# Shaping a nanobody against a helix-turn-helix protein

The surface covered by this nanobody was formed by helix ends, their adjoining loops and a proline-rich C-terminal tail. It belonged to a helix-turn-helix domain-containing protein from *Xanthomonas phaseoli*. Nothing was measured in a laboratory: structures and outcomes alike were computed predictions.

Target sequence: MPSRPARARPPSKARLVFAANVKNARREQDLLQKDLHERTGLSLAYLSDVERGKANISIDNADLIARALGRPLHQLLNPCQQQLQTDPP

Starting nanobody: EVQLVESGGGLVQTGDSLRLSCAASGSTYDFQYAAWFRQAPGKQRELVARVNLGGKAKYADFAKVRFTISRDTAKQTVYLQMSSLRPEDTAVYYCAVNQFFKKYWGQGTQVTVSS

Folding the sequences together gives this model.
């Protein structure tokens, strides 16, 4: 586990955007964090940290979450709240 | 390429039950929505039911009591349990899934309910 800087760096905007988008996409689909745990293999503690912007997530782990949410990873990094509606007509 | 294969259709009598299955392949993403539609001869295709990733379902009025949609994400399979079938349920039943902004359709399975 790499050591942290002497003073904790604030999370990047990209991390905060991802955190919010993952939480929103999960809730829109009526998924619990335990459902993401089961689908991705990532621990509940880690997923909680991800959604709170406290995890410096790797691209591979972000892609696992994107696949489990049925969203392309680039969409989860998009800061625009004009998210495309996924409910089919 | 996403491919959907429906099965479980056939000829049944009024009052019977049938379980339709739809197996999805060719995608690394889970589908946010999966649905069953039906189309009787000379009529427009209509929604029967849809279900999201968390298992929340919505039903057409004619299906609310008699039909149940479900999914098994591990098998990438979607089911429609139909009970108390009636002649007016006679149609080709189509499975559909959404991947991002694209909807994929199966080829359909015929359900015929005799009186």
């Amino acid at each position: 586990m790499p050591s942290r800087p002497a003073r904790a760096r604030p999370p990047s905007k990209a991390r905060l955007v991802f955190a919010a988008n993952v939480k929103n996409a999960r809730r829109e689909q009526d998924l619990l964090q335990k459902d993401l745990h089961e689908r991705t293999g990532l621990s509940l503690a880690y997923l909680s940290d991800v959604e709170r912007g406290k995890a410096n997530i790797s691209i591979d782990n972000a892609d696992l979450i994107a696949r489990a949410l049925g969203r392309p990873l680039h969409q989860l990094l998009n800061p625009c709240q004009q998210q495309l509606q996924t409910d089919p007509p | 390429e996403v491919q959907l294969v429906e099965s479980g259709g056939g000829l049944v009598q009024t009052g019977d039950s049938l379980r339709l299955s739809c197996a999805a392949s060719g995608s690394t993403y889970d589908f946010q929505y999966a649905a069953w539609f039906r189309q009787a001869p000379g009529k427009q295709r209509e929604l029967v039911a849809r279900v999201n990733l968390g298992g929340k379902a919505k039903y057409a009025d004619f299906a609310k009591v008699r039909f149940t949609i479900s999914r098994d994400t591990a098998k990438q399979t979607v089911y429609l349990q139909m009970s108390s079938l009636r002649p007016e349920d006679t149609a080709v039943y189509y499975c559909a899934v959404n991947q991002f902004f694209k909807k994929y359709w199966g080829q359909g399975t015929q359900v015929t309910v005799s009186s």

Numbering is sequential along each chain and follows no antibody scheme. Residues belong to the binder unless labelled as the target's. Each variant was made from, and compared with, the best design so far.

## CDR1 and CDR2 at the helix ends

The first variant combined Thr28 to Asp with Asn52 to Ser. Thr28, in CDR1, had grazed target Arg67, while Asn52, in CDR2, had hydrogen-bonded to target Asp30 and the backbone of target Gln29. Predicted binding was reduced, and no reliable pose emerged. Serine may have been too short to bridge those partners, although neither edit was isolated.

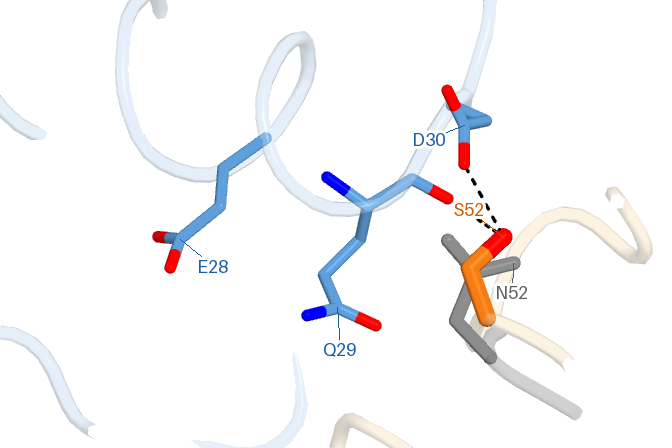
Asn52 to Ser beside target Gln29 and Asp30, with the old side chain gray, the new one orange and the target blue. In every panel, a dashed line is a polar contact in that particular model; only those that persist from model to model count as bonds in the text.

Leu53 to Val altered a CDR2 residue nestled against target Gln29, Leu31 and Leu69, its backbone hydrogen-bonded to target Gln29 and Arg39. The variant came out far behind in the prediction and could not be placed confidently. Shorter and branched nearer the backbone, valine probably filled this largely hydrophobic patch poorly.

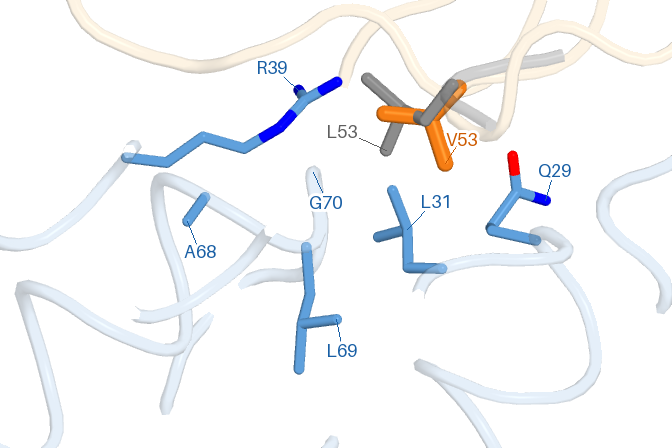
Leu53 to Val, overlaid on the earlier pose near target Gln29, Leu31 and Leu69.

Leu53 to His revisited that patch alongside Asp30 to Leu in CDR1. The binder's Asp30 had formed a salt bridge with target Arg39 and a backbone hydrogen bond with target Arg67. The pair underperformed severely in silico, leaving the pose uncertain. Polar histidine plausibly suited the target's leucines badly, though either edit could have contributed.

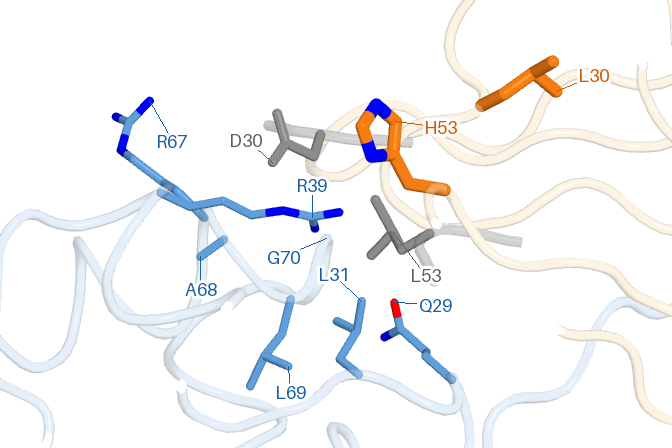
Leu53 to His and Asp30 to Leu near target Leu31, Arg39, Arg67 and Leu69.

Thr28 to Tyr enlarged the residue that had only brushed target Arg67. The modelled interface improved, and the edit was kept. Tyr28 lay against target Asp63 and Arg67, hydrogen-bonding to the former and, through its backbone, to the latter. Its long aromatic side chain apparently covered helix surface beyond threonine's reach.

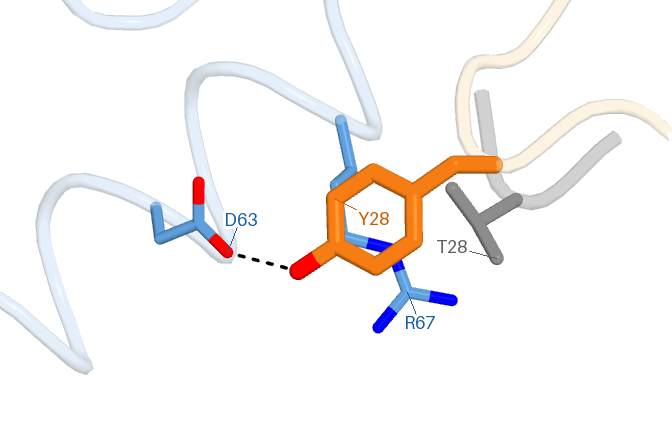
Thr28 to Tyr beside target Asp63 and Arg67.

Asp30 to Tyr came with Gly54 to Met in CDR2. The original residues had made backbone-to-backbone hydrogen bonds with target Arg67 and Gln29, respectively. Predicted binding was greatly reduced, with no dependable pose. Added bulk may have crowded either close approach between the chains.

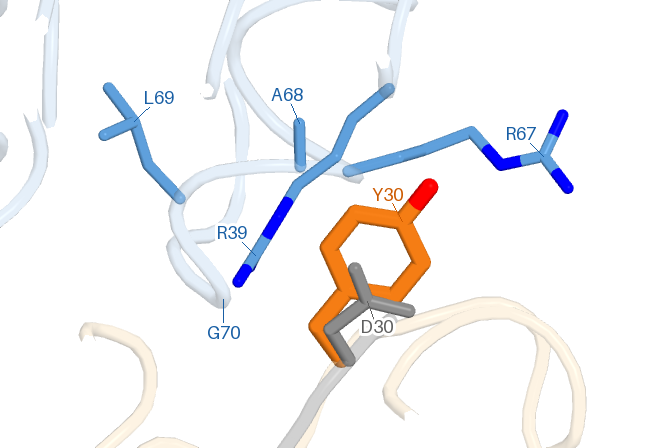
Asp30 to Tyr, overlaid on the earlier pose near target Arg39 and Arg67.

Asp30 to Leu and Gly54 to Arg changed the same two backbone-bonded positions. This variant was expected to be a much weaker binder, and its placement was unresolved. Arginine perhaps could not fit where glycine had, but its effect was inseparable from leucine's.

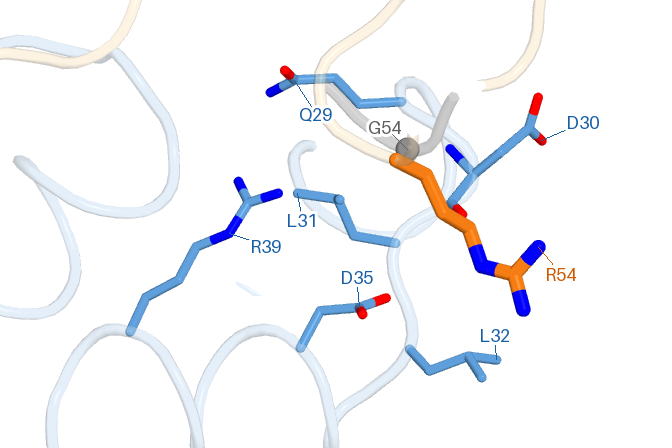
Gly54 to Arg near target Gln29, Asp30 and Leu31.

## The target's tail and neighbouring loops

Tyr33 to Phe, in CDR1, accompanied Arg50 to Gly, in CDR2. Tyr33 had rested on target Pro88, and Arg50 had skimmed target Asp87, Pro88 and Pro89. The modelled interface deteriorated sharply, and no trustworthy arrangement remained. Removing both a hydroxyl and a positive side chain may have left the tail unsupported.

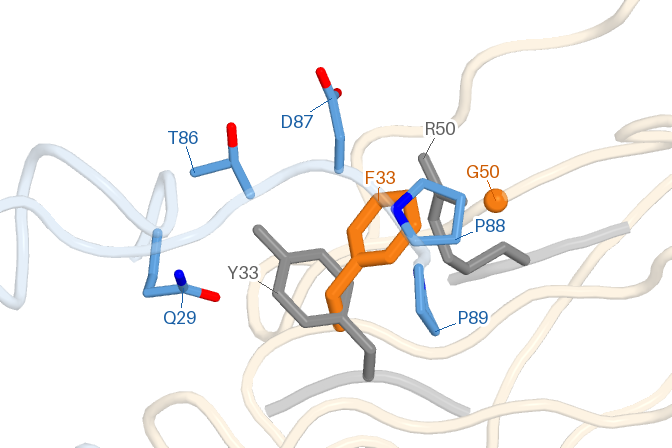
Tyr33 to Phe and Arg50 to Gly near target Gln29, Asp87 and Pro88.

In CDR3, Phe101 to Asp was paired with Lys103 to Arg. Phe101 had lacked a consistent partner, and Lys103 had lightly touched target Pro89. The variant came out ahead in the prediction, and both edits were carried forward. Asp101 also lacked a steady contact, and Arg103 merely grazed target Pro88 and Pro89. Elsewhere, Tyr33 gained a hydrogen bond to target Gln29, Arg50 met target Asp87, and Phe100 met target Gly70, suggesting an indirect benefit.

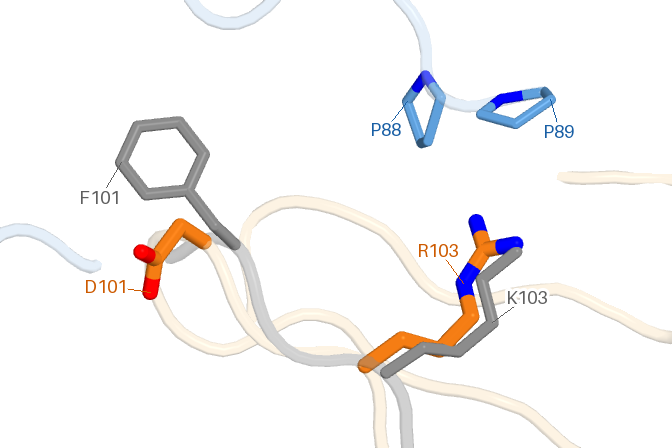
Phe101 to Asp and Lys103 to Arg, with target Pro88 and Pro89.

Asn52 to Ser returned with Phe100 to Asp. Asn52 had bridged target Gln29 and Asp30, while Phe100, in CDR3, had covered target Gly70, Arg71 and Pro72 and bonded through its backbone to target Gln85. Predicted binding was reduced drastically, without a credible pose. Small, charged aspartate was probably a poor substitute for the ring, although serine may have shared responsibility.

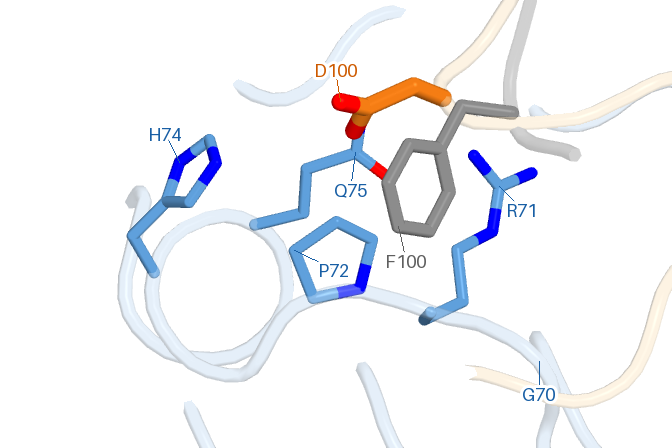
Phe100 to Asp beside target Gly70, Arg71 and Pro72.

Arg103 to Ala shortened a side chain at the fringe of target Pro88 and Pro89. The variant underperformed heavily in silico. Ala103 and Trp105 settled against target Pro89, but Gln32 lost its hydrogen bond to the backbone of target Leu69, and Tyr33 lost its bond to target Gln29 and its packing against target Asp87. Arginine may therefore have helped align the wider interface.

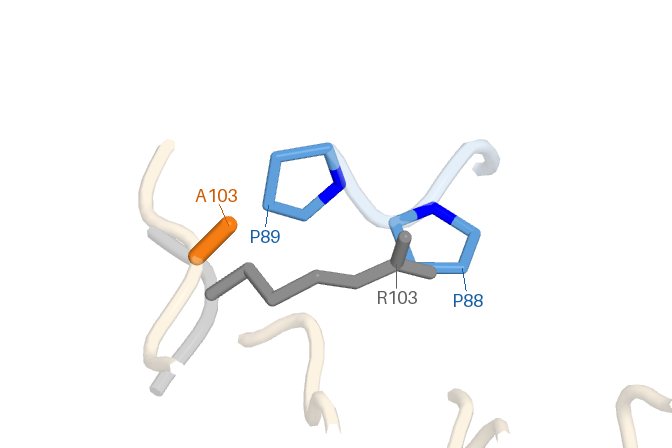
Arg103 to Ala beside target Pro88 and Pro89.

## Where the backbones meet

Gly54 to Tyr put a ring on the residue whose backbone had paired with that of target Gln29. The variant fell far behind in the prediction, with no convincing placement. This single edit suggested that the position needed glycine's small size or unusual backbone freedom.

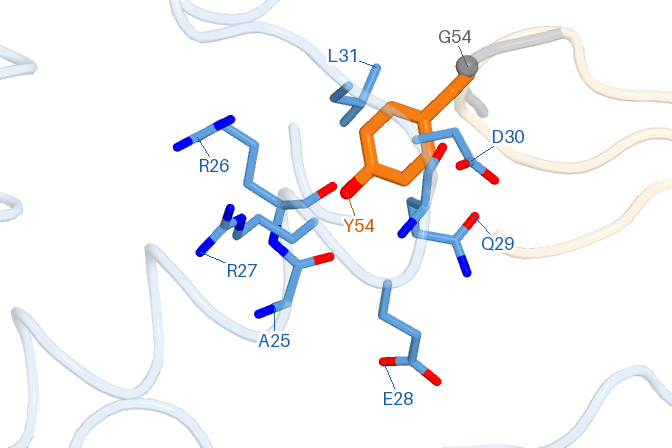
Gly54 to Tyr, overlaid on the earlier pose near target Glu28, Gln29 and Asp30.

Asp30 to Ser replaced the binder residue that had been salt-bridged to target Arg39 and backbone-bonded to target Arg67. The variant was expected to be a stronger binder and became the best design so far. Ser30 gave up the salt bridge, kept the backbone bond and added another hydrogen bond to the backbone of target Arg67. That close polar fit was apparently worth more than the charge pair.

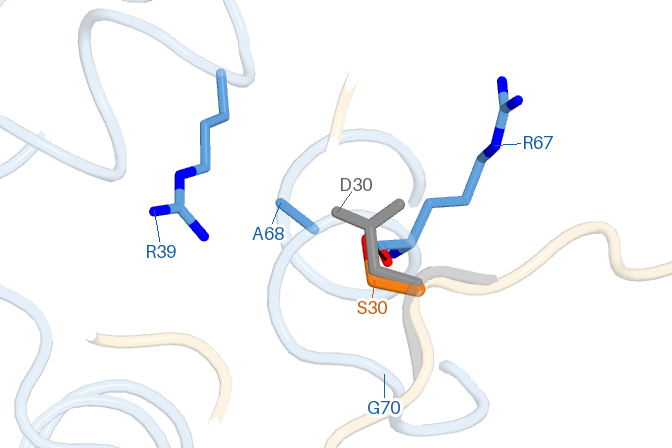
Binder Asp30 to Ser near target Arg39 and Arg67.

## The CDR3 flank

Asn98 to Asp was combined with the reversion Asp101 to Phe. Asn98 had leaned on target Pro88, and Asp101 had brushed target Gln85. The modelled interface deteriorated. Both new residues made only glancing contacts with the tail, and Phe100 lost its packing against target Gly70, although Arg50 gained some against target Pro88. Looser CDR3 packing was a possible cause, attributable to neither edit alone.

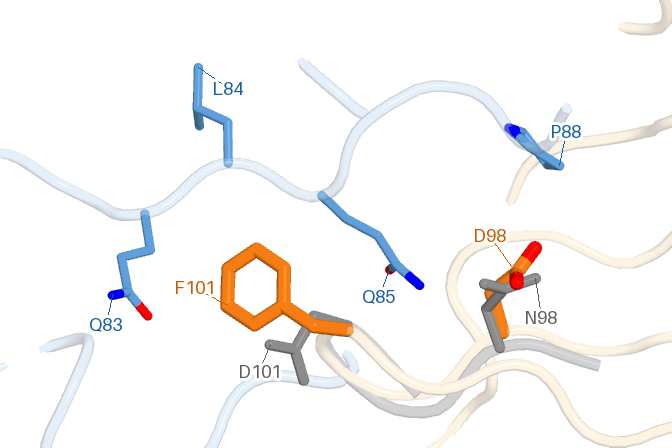
Asn98 to Asp and Asp101 to Phe near target Leu84, Gln85 and Pro88.

Ser30 to Glu and Phe100 to Ala changed the serine doubly bonded to target Arg67 and the ring spanning target Gly70 to Pro72. This variant underperformed in silico. Glu30 touched target Ala68 but kept only the backbone-to-backbone bond, while Ala100 reached only target Pro72. Either loss could have explained the result.

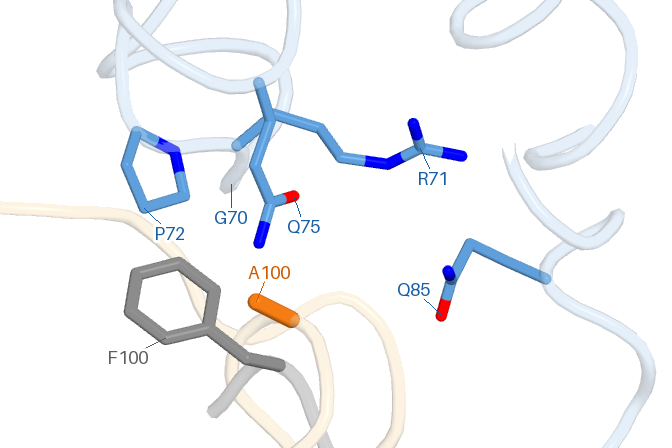
Phe100 to Ala beside target Gly70, Arg71 and Pro72.

## Around target Gln29 and Gly70

Asn52 to Thr altered the link to target Gln29 and Asp30. Predicted binding was markedly reduced. Thr52 preserved both hydrogen bonds, and Asn98 gained one to target Gln85, while Tyr33 lost its bond to target Gln29. These contacts did not readily explain so large a decline.

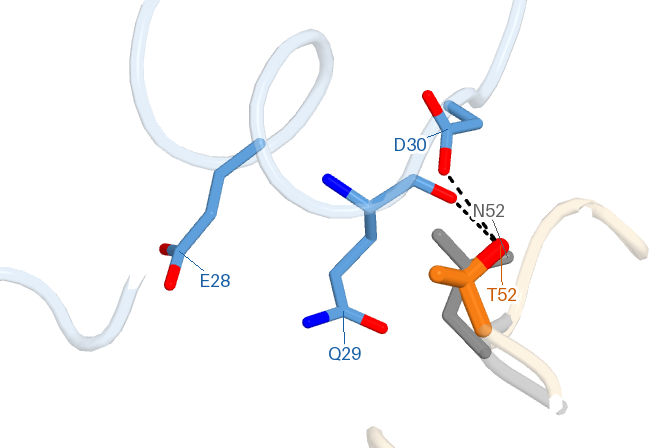
Asn52 to Thr beside target Glu28, Gln29 and Asp30.

Tyr29 to Pro replaced a CDR1 ring lying across target Ala66, Arg67, Gly70, Arg71 and Pro72. A far weaker binder was expected, and no pose was secure. Proline probably sacrificed that broad packing and may also have distorted the loop.

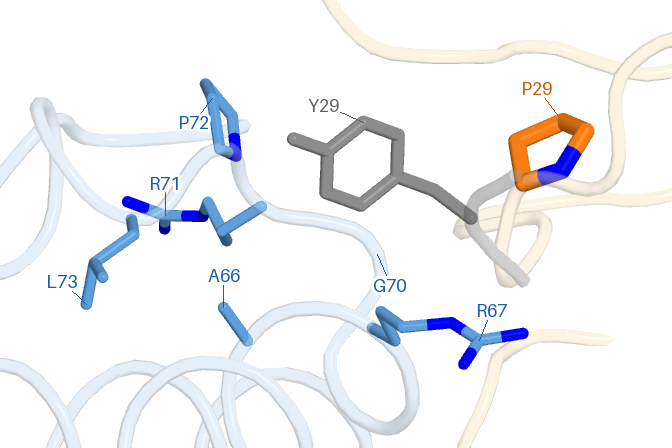
Tyr29 to Pro, overlaid on the earlier pose near target Ala66, Arg67 and Pro72.

Tyr33 to Phe was joined by Arg103 to Thr. Tyr33 had hydrogen-bonded to target Gln29 and rested against target Asp87 and Pro88, while Arg103 had skirted the tail. The pair came out behind in the prediction. Both replacements lay against the tail, but the hydroxyl's bond disappeared, as did Gln32's contacts with target Leu69 and Gly70 and Lys58's salt bridge to target Asp87. Extra tail packing, including some from Phe37, seemingly could not offset these losses.

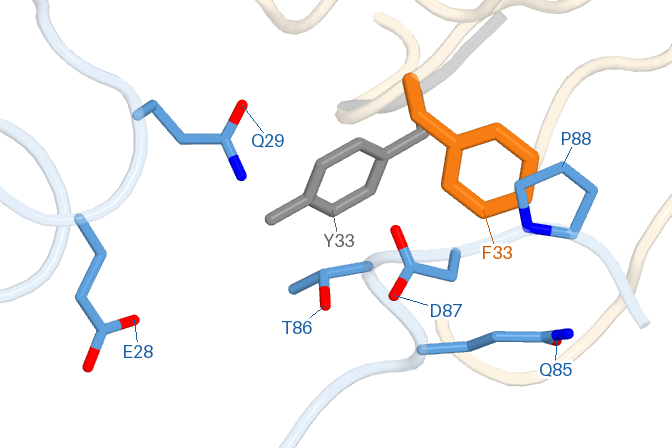
Tyr33 to Phe near target Gln29, Asp87 and Pro88.

Gly54 to Gln introduced a flexible polar side chain at the backbone contact with target Gln29. The modelled interface deteriorated greatly, leaving no reliable pose. Lack of room or of backbone freedom was again the likely reason.

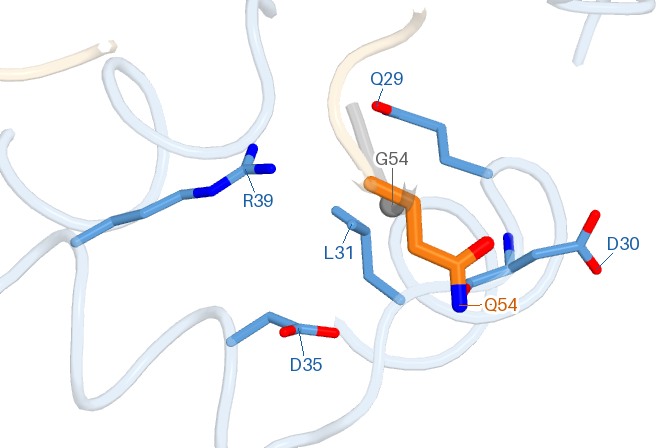
Gly54 to Gln near target Gln29, Asp30 and Leu31.

## The interface as a whole

The best design overall carried Thr28 to Tyr, Asp30 to Ser, Phe101 to Asp and Lys103 to Arg. It far outperformed the starting nanobody in silico, with a confidently modelled interface.

Final nanobody: EVQLVESGGGLVQTGDSLRLSCAASGSYYSFQYAAWFRQAPGKQRELVARVNLGGKAKYADFAKVRFTISRDTAKQTVYLQMSSLRPEDTAVYYCAVNQFDKRYWGQGTQVTVSS

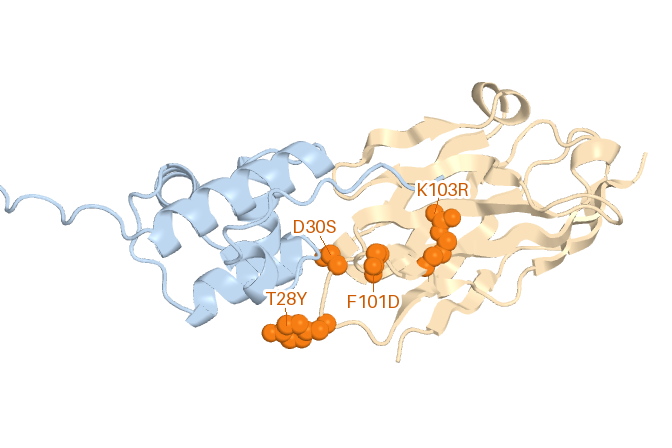
The final complex, with the target pale blue, the binder pale orange and the changed side chains as orange spheres.

Along the target surface from Asp63 to Pro72, the predictions favored aromatic packing from Tyr28, Tyr29 and Phe100, with small, polar Ser30 bonding to the target backbone. Around target Gln29, they favored Asn52's amide, Leu53's hydrophobic reach and glycine at position 54, probably helped by Gln32 and Tyr33's hydroxyl. At the tail, the preferred model paired positive Arg50 and Lys58 with target Asp87, rested Asn98 on target Pro88, and included Asp101 with Arg103.

The predictions argued against bulk at position 54, beta-branched replacements at 52 or 53, proline at 29, and trimming Arg103 despite its sparse contacts. Less certainly, since the evidence came from paired edits, they also discouraged large residues at 30 and loss of the ring at 100.